# Nanobody substitutions against a sigma24 factor

The target is an RNA polymerase sigma24 factor from Pseudonocardiaceae, possibly just one domain of it.

Target sequence: MPDARFEEFVRAQSPGLLRLAFLLVNDRGYAEDLVQTALLRTALRWHRVLEHPEAYARQVLVNLARDRWRRVKRRVVEQPLNDVVAPPDPSDHARSVVNQQAVRQAVAALPQRQREVVVLRFFADLSVAETAQTMGITEGTVKSQTHRALLLLRQSLDGSETFQEANDVH

Starting nanobody, numbered sequentially along the chain: EVQLVESGGGLVQTGGSLRLSCTASGSISIFQVMGWYRQVPGTQYELVAGIDSDGNTFYEDSVKGRFTISRDNAKNTLYLQMNSLKPEDTGMYYCAGFNFGGFSGSWGQGTQVTVSS

Co-folded model of the target and the binder:
């Protein structure tokens, strides 16, 4: 039976959980299903997880997203985890201000491990240690995957869908 | 928007040192992660070094022990101290910063580093 505290938790946390789920799975309908499942599991454990229900719901969501990735991989369907981010035209000047849509698309195109790291570290604000624990990897691996992700993001965002403010000035 | 401007590049002989600076038009504390990238024309960008807002650093293996990244929030400046330079370090060096919560990032125009043999 839901109580007023759980209903307030759902209202307060659902937008953030949905954003996190969408960044993890890049599928709006599936992201909504994952959030509903994570919230249901949180409700079933509400009595013990009340001190940290946000962390519990987030952990459940990440685990559910991993089960999806594992099942998709076993069906030999390669989602855009390996999809090429088309390199931008190198004739553009390198200085740019990157817009929100381009960043969102580039994160969605990251390989699975690198997408997990970026999403957990910088959208969910987990520490390196917390991210390592959530992903079941070492802190060193979290750091290296972060920087590999940044390299891919730089390559993806250089001049493709971003405004080229240096060009606008001239 | 926060603009980034690199400086400190130049021509240096093998074994020399340079200090690159990246000065922001606003507070660099907005960036959750910053880094230095380099490119030789016609090649892919290479991440040289990175630093996040918690002070965690990363170095590409070929520069580890020779380069040091640091940031000074009071001066809104990111630094790259480059020691024991090699011809392989030649390239255009770019500063970048990301604010993922705001889905934004900034890049500089680059500063040329040329290491002669």
């Amino acid at each position: 039976m839901p109580d007023a505290r759980f209903e307030e938790f759902v209202r307060a946390q659902s937008p953030g959980l949905l954003r996190l789920a969408f960044l993890l799975v890049n599928d709006r309908g599936y992201a909504e299903d994952l959030v509903q499942t994570a919230l249901l599991r949180t409700a079933l454990r509400w009595h013990r997880v009340l001190e940290h229900p946000e962390a519990y719901a987030r952990q459940v969501l990440v685990n559910l997203a991993r089960d999806r990735w594992r099942r998709v991989k076993r069906r030999v369907v390669e989602q855009p985890l390996n999809d090429v981010v088309a390199p931008p035209d190198p004739s553009d000047h390198a200085r740019s201000v990157v817009n929100q849509q381009a960043v969102r698309q580039a994160v969605a195109a990251l390989p699975q491990r690198q997408r997990e790291v970026v999403v957990l570290r910088f959208f969910a604000d987990l520490s390196v240690a917390e991210t390592a624990q959530t992903m079941g990897i070492t802190e060193g691996t979290v750091k290296s995957q972060t920087h590999r992700a940044l390299l891919l993001l730089r390559q993806s965002l250089d001049g493709s869908e971003t405004f080229q403010e240096a060009n606008d000035v001239h | 928007e926060v603009q980034l401007v690199e400086s400190g590049g130049g021509l240096v002989q093998t074994g020399g040192s340079l200090r690159l600076s990246c000065t922001a038009s606003g507070s660099i504390s907005i960036f959750q992660v910053m880094g230095w990238y380099r490119q030789v024309p016609g090649t892919q960008y290479e991440l040289v070094a990175g630093i996040d807002s918690d002070g965690n650093t990363f170095y590409e293996d070929s520069v580890k022990g020779r380069f040091t990244i640091s940031r000074d929030n009071a001066k809104n400046t990111l630094y790259l101290q480059m020691n024991s330079l090699k011809p392989e370090d030649t390239g255009m060096y770019y500063c970048a910063g990301f604010n993922f919560g705001g889905f934004s990032g900034s890049w500089g125009q680059g500063t040329q580093v040329t290491v002669s043999s």

Every structure and outcome here is a computed prediction, not a laboratory measurement.

## 1. Q32L

In the starting design, our first reference, CDR1 residue Q32 rests against target F122. Does Q32L raise predicted binding?

Result: It doesn't; it lowers it sharply. No reliable bound arrangement emerges. Leucine could suit an aromatic neighbor, so the loss suggests that glutamine's polar amide or shape matters here.

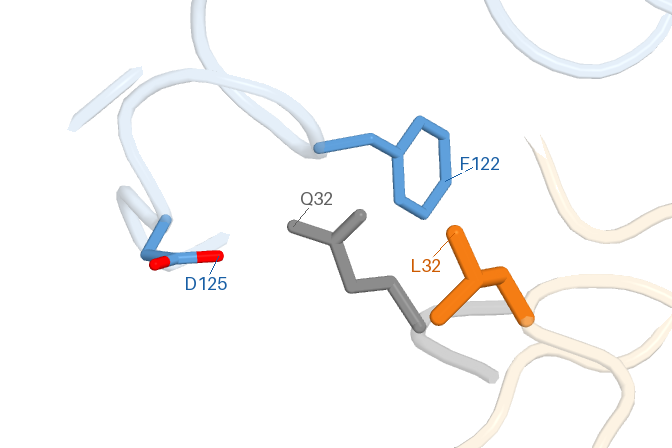
Q32L near target F122 and D125, with the old side chain gray, the new one orange and target residues blue. Only one of the repeated predictions is pictured each time, with dashes for its possible hydrogen bonds; a bond that most other predictions lack is treated as absent in the text.

## 2. I51T and G102L

CDR2 residue I51 grazes target H147, while G102 in CDR3 has no lasting contact. Is any binding benefit predicted from I51T with G102L?

Result: Yes, a predicted benefit, and this design becomes the reference. The nanobody shifts, T51 still grazes H147, and L102 brushes target Q100. Such light contacts explain little, though replacing glycine may stiffen the loop.

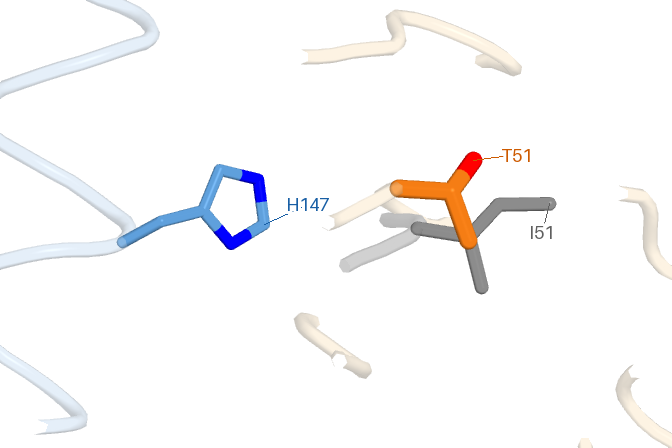
I51T beside target H147.

## 3. F98W and F103Y

In CDR3, F98 lies against target V103, L150 and L153, and F103 against target V103, R104 and F123. Would F98W with F103Y make a stronger or weaker predicted binder?

Result: Weaker. W98 exchanges target V103 for L157, and Y103 exchanges target R104 for Q100. The larger side chains may fit this mostly hydrophobic surface less well, but neither can be blamed individually.

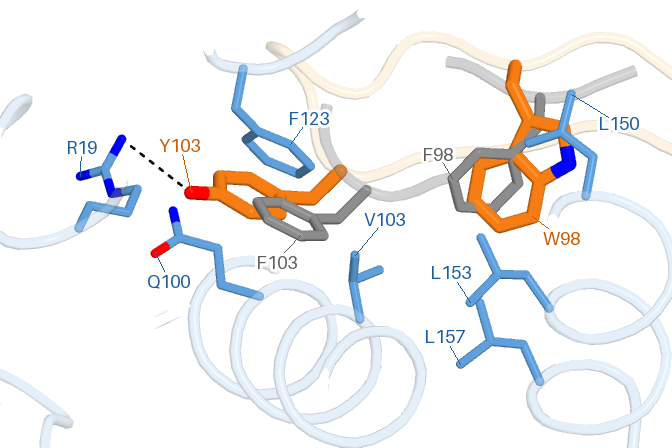
F98W and F103Y near target Q100, V103, F123, L150, L153 and L157.

## 4. S104L

CDR3 residue S104 has no consistent partner on the target. Does S104L raise predicted binding?

Result: It doesn't; binding is flat. Leucine finds no partner either, so its hydrophobic surface probably stays unburied.

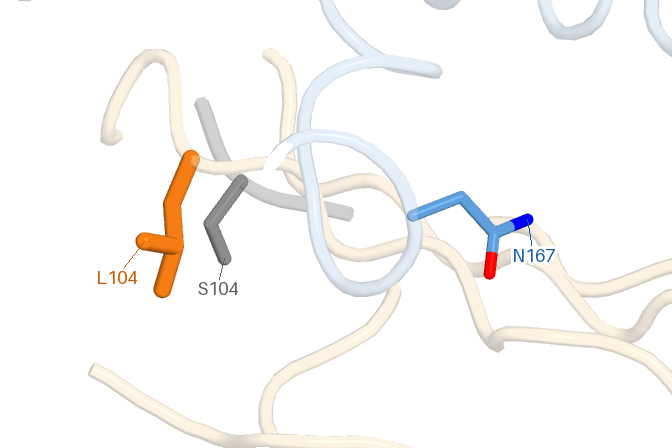
S104L with target N167.

## 5. F103D

The nanobody's F103 sits on target V103, R104 and F123. Is any binding benefit expected from F103D?

Result: No benefit, no harm. D103 meets target Q100 and V103, losing R104 and F123. Tolerance of so drastic a change suggests the ring is dispensable, and casts some suspicion on F98W in design 3.

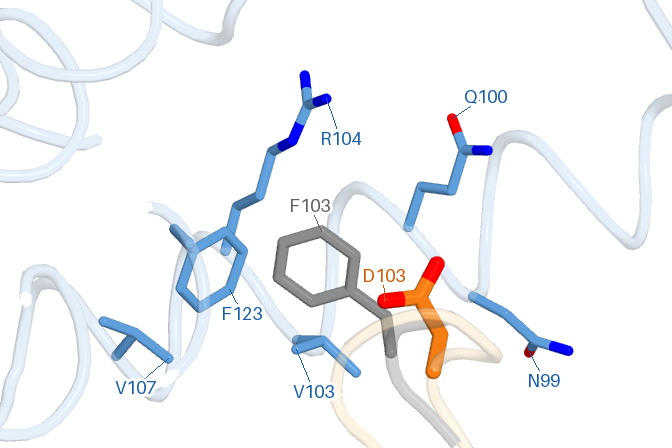
F103D near target Q100, V103, R104 and F123.

## 6. F100I

CDR3 residue F100 nestles among target V118, F122, F123 and L153. Would F100I make a stronger or weaker predicted binder?

Result: Much weaker, with no convincing placement on the target. Isoleucine remains hydrophobic, but probably cannot fill this pocket or meet its aromatic walls as a flat ring does.

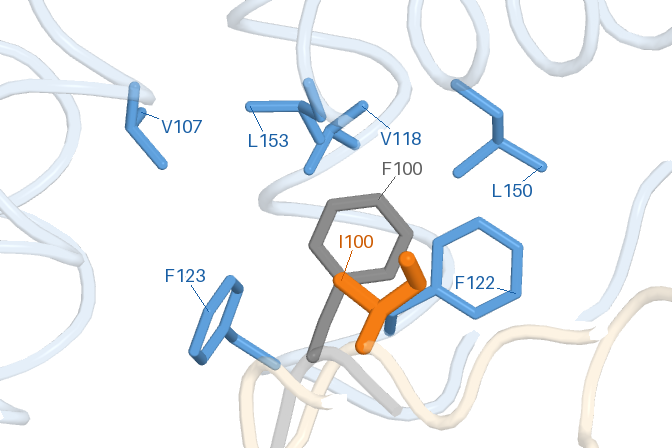
F100I among target V118, F122, F123 and L153.

## 7. S104M and S106P

Neither S104 nor S106 in CDR3 keeps steady contact with the target. Does S104M with S106P raise predicted binding?

Result: It doesn't; it lowers it greatly. M104 grazes target R154, and the P106 backbone hydrogen-bonds to it. The nanobody shifts, and F100 gains target V103 and L150. However, nanobody V33 loses target T146, while framework Y37 loses its packing on target L150 and its hydrogen bond to the H147 backbone. Proline may distort the loop, though its effect is not isolated.

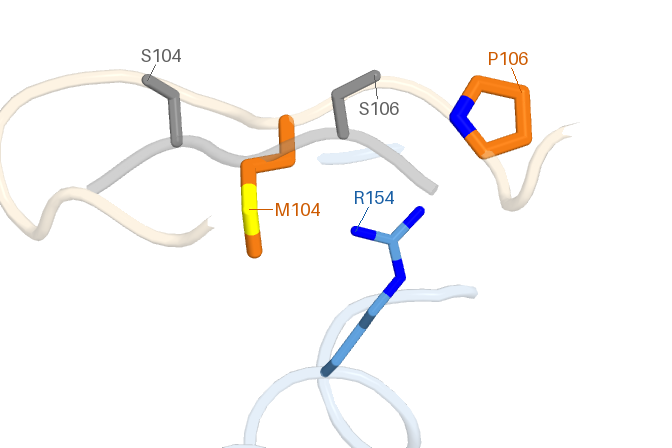
S104M and S106P near target R154, with the old binder overlaid on the new pose.

## 8. T51H and F100L

The nanobody's T51 lightly touches target H147, and F100 occupies the pocket of target V118, F122, F123 and L153. Is any binding benefit predicted from T51H with F100L?

Result: None. The pair is a severe liability, leaving no dependable complex. Losing the ring is the likelier cause, given F100I, but histidine could contribute.

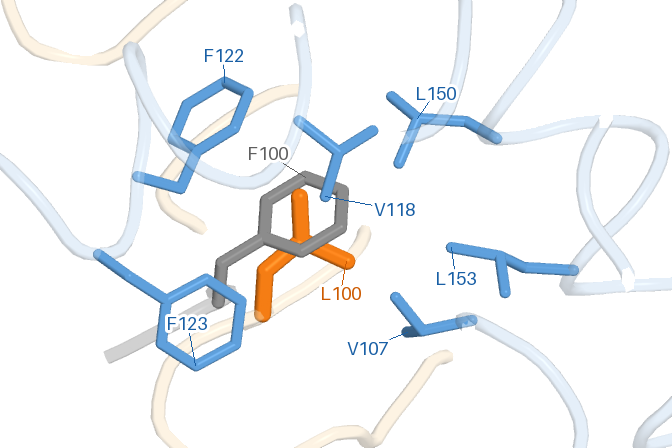
F100L among target V118, F122, F123 and L153.

## 9. V33K

CDR1 residue V33 presses against target F122 and T146. Would V33K make a stronger or weaker predicted binder?

Result: Far weaker, and its position on the target becomes uncertain. A long, charged lysine probably fits poorly in valine's compact space, and nearby target K143 may repel it.

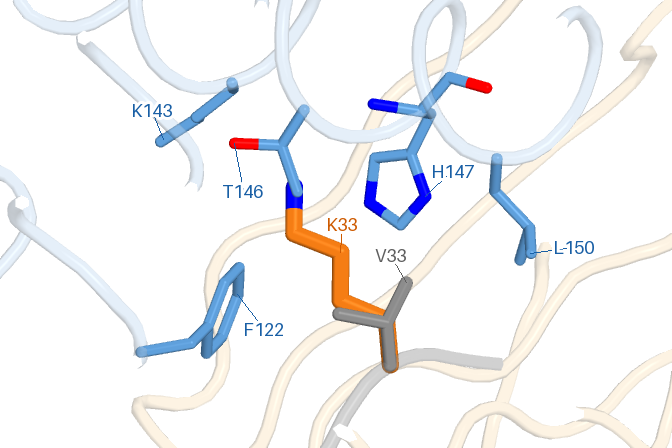
V33K overlaid on the reference pose, near target F122, K143, T146, H147 and L150.

## 10. N56H and F100Y

CDR2 residue N56 contacts target V128 and K143, while F100 fills the pocket of target V118, F122, F123 and L153. Does N56H with F100Y raise predicted binding?

Result: It doesn't; it lowers it. Both keep their partners, and Y100 adds a hydrogen bond to the target's L150 backbone, but nanobody V33 loses target T146. Keeping a ring may preserve docking. The cost could come from burying a hydroxyl, from the bulkier histidine, or both.

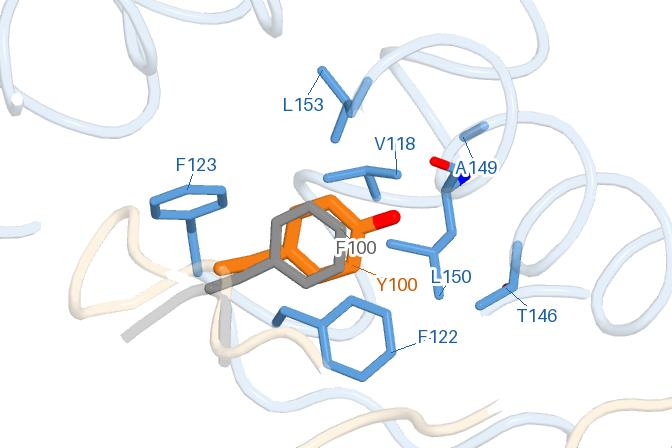
F100Y among target V118, F122, F123, L150 and L153.

## 11. M34L

CDR1 residue M34 only skims target H147. Is any binding benefit expected from M34L?

Result: No benefit, no harm. L34 skims H147 too. This position usually faces a nanobody's core, where a similar hydrophobic residue would plausibly change little.

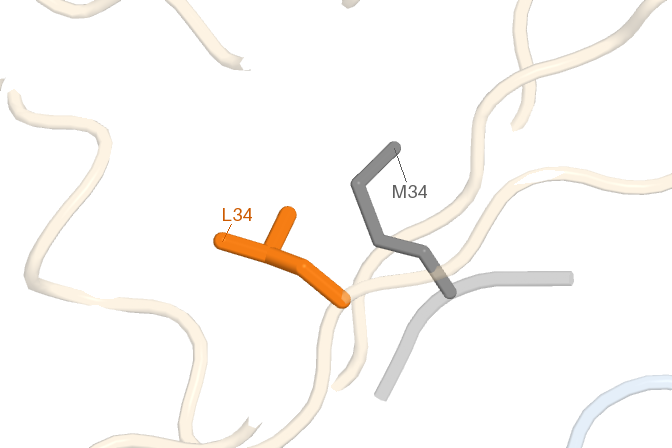
M34L, with no target residue close enough to draw.

## 12. F100L

The nanobody's F100 is surrounded by target V118, F122, F123 and L153. Would F100L alone make a stronger or weaker predicted binder?

Result: Much weaker, with no trustworthy docking. This substitution is enough to account for design 8. Since leucine and isoleucine fare alike, the pocket seems to need aromatic size and shape.

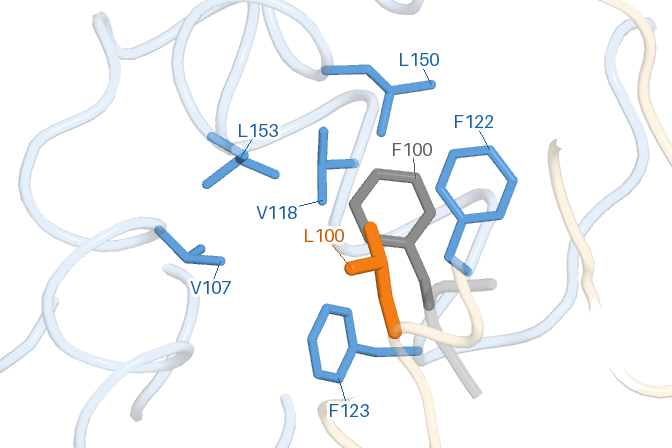
F100L in the pocket of target V118, F122, F123 and L153.

## 13. T51I

The nanobody's T51 makes glancing contact with target H147. Does restoring isoleucine with T51I raise predicted binding?

Result: It doesn't; binding is flat, and I51 makes the same light contact. This design differs from the start only by G102L, which points to that substitution as the source of design 2's gain.

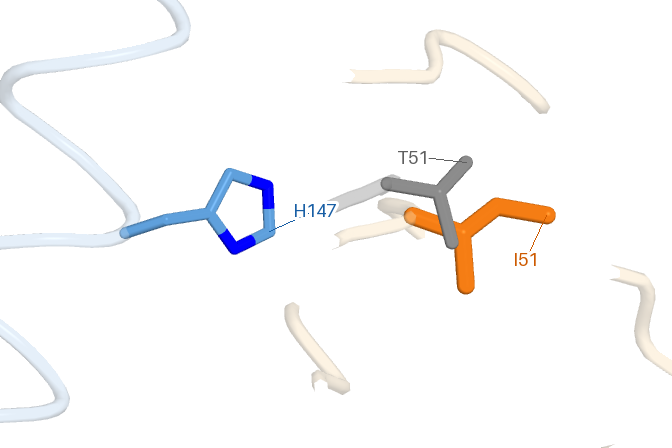
T51I beside target H147.

## 14. D52E and N56S

In CDR2, D52 forms a salt bridge with target R121, and N56 leans on target V128 and K143. Is any binding benefit predicted from D52E with N56S?

Result: None. The pair is a liability. E52 keeps the salt bridge and reaches target T146, while S56 keeps K143 but loses V128. Either the longer acid or the lost packing could be responsible.

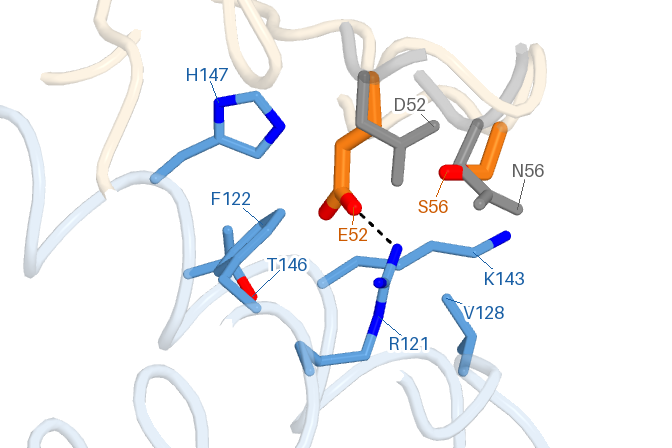
D52E and N56S near target R121, V128, K143 and T146.

## 15. T51I and F100L

The nanobody's T51 brushes target H147, and F100 packs among target V118, F122, F123 and L153. Would T51I with F100L make a stronger or weaker predicted binder?

Result: Far weaker, with no credible bound arrangement. This matches the separate substitutions: T51I is neutral and evidently cannot make up for the missing ring.

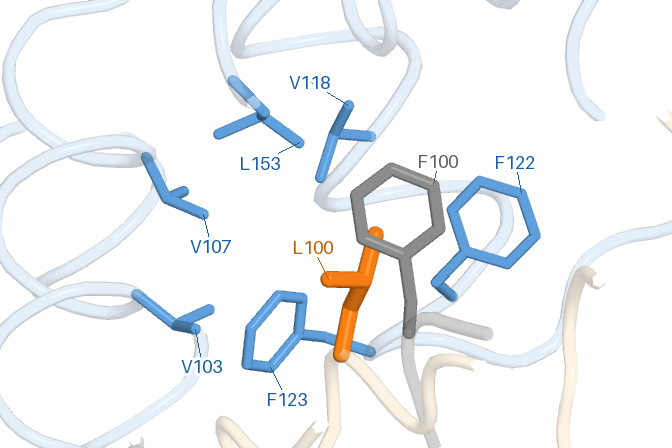
F100L near target V118, F122, F123 and L153.

## 16. G105A

CDR3 residue G105 has no persistent contact with the target. Does G105A raise predicted binding?

Result: It does, and this design becomes the reference. A105 lightly touches target V103 and L157, and the nanobody repositions. Its E1 gains a salt bridge with target R95, and its Q32 a hydrogen bond to the target's F122 backbone. Nanobody Y37 moves its hydrogen bond from the backbone of target H147 to that of L150 and loses L151, while nanobody V33 loses target T146. The added methyl may steady the loop and seat the whole interface better.

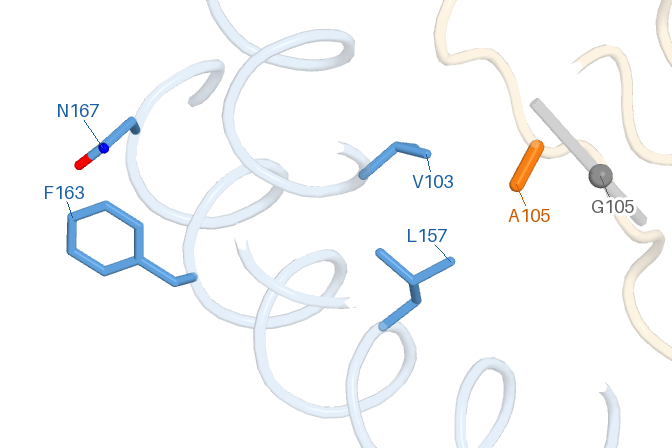
G105A near target V103 and L157.

## 17. F103G

The nanobody's F103 now lies against target L23, Q100, V103, R104 and F123. Is any binding benefit expected from F103G?

Result: No benefit, no harm, so the reference stands. G103 merely brushes target N99, Q100 and V103, and nanobody E1 loses its salt bridge with target R95. As with F103D, the ring seems to add little despite its broad contact, and that salt bridge also looks optional.

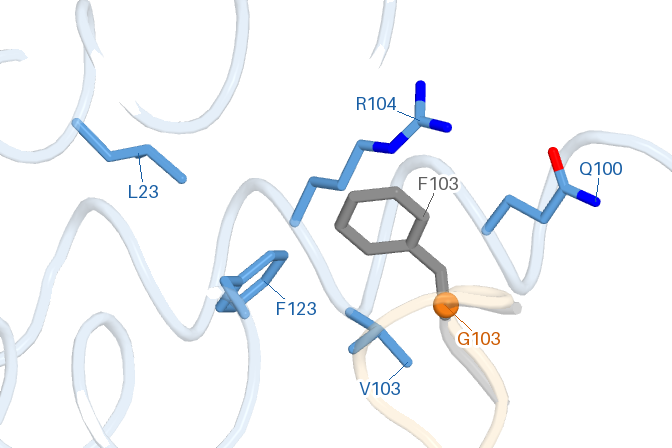
F103G near target L23, Q100, V103, R104 and F123.

## What the target wants

The best overall is design 16, carrying I51T, G102L and G105A. It is predicted to bind far better than the start, with moderate confidence in its interface.

Final sequence: EVQLVESGGGLVQTGGSLRLSCTASGSISIFQVMGWYRQVPGTQYELVAGTDSDGNTFYEDSVKGRFTISRDNAKNTLYLQMNSLKPEDTGMYYCAGFNFGLFSASWGQGTQVTVSS

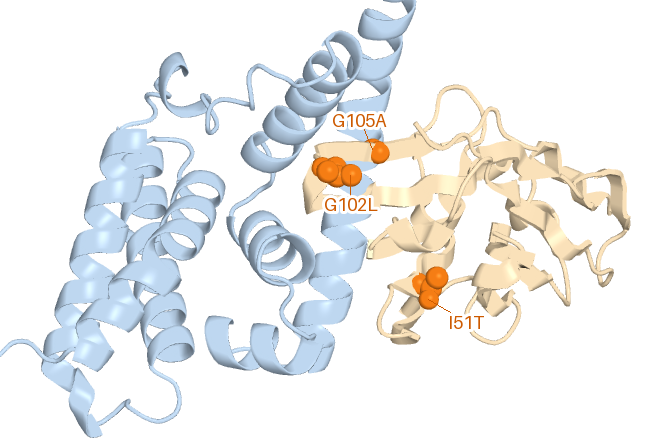
The final complex, with the target pale blue, the binder pale orange and side chains that differ from the start as orange spheres.

The predictions favor phenylalanine at nanobody position 100, in the hydrophobic pocket formed by target V107, V118, F122, F123, L150 and L153. Around target F122, they favor the nanobody's polar Q32 and small, nonpolar V33. They also support keeping nanobody F98 against target L150 and L153, D52 paired with target R121, and N56, although these are varied only in pairs.

Nanobody Y37, Y45, L47, F58 and W107 cover the target helix from H147 to D158, and D54 also pairs with target R121, but none of these is varied.

The predicted gains come with replacing CDR3 glycines, by leucine at 102 and alanine at 105, perhaps through loop shape more than direct contact. Nanobody positions 34, 51, 103 and 104 tolerate the single substitutions tried. The predictions argue most strongly against leucine or isoleucine at 100, leucine at 32, lysine at 33, and the combination of S104M with S106P.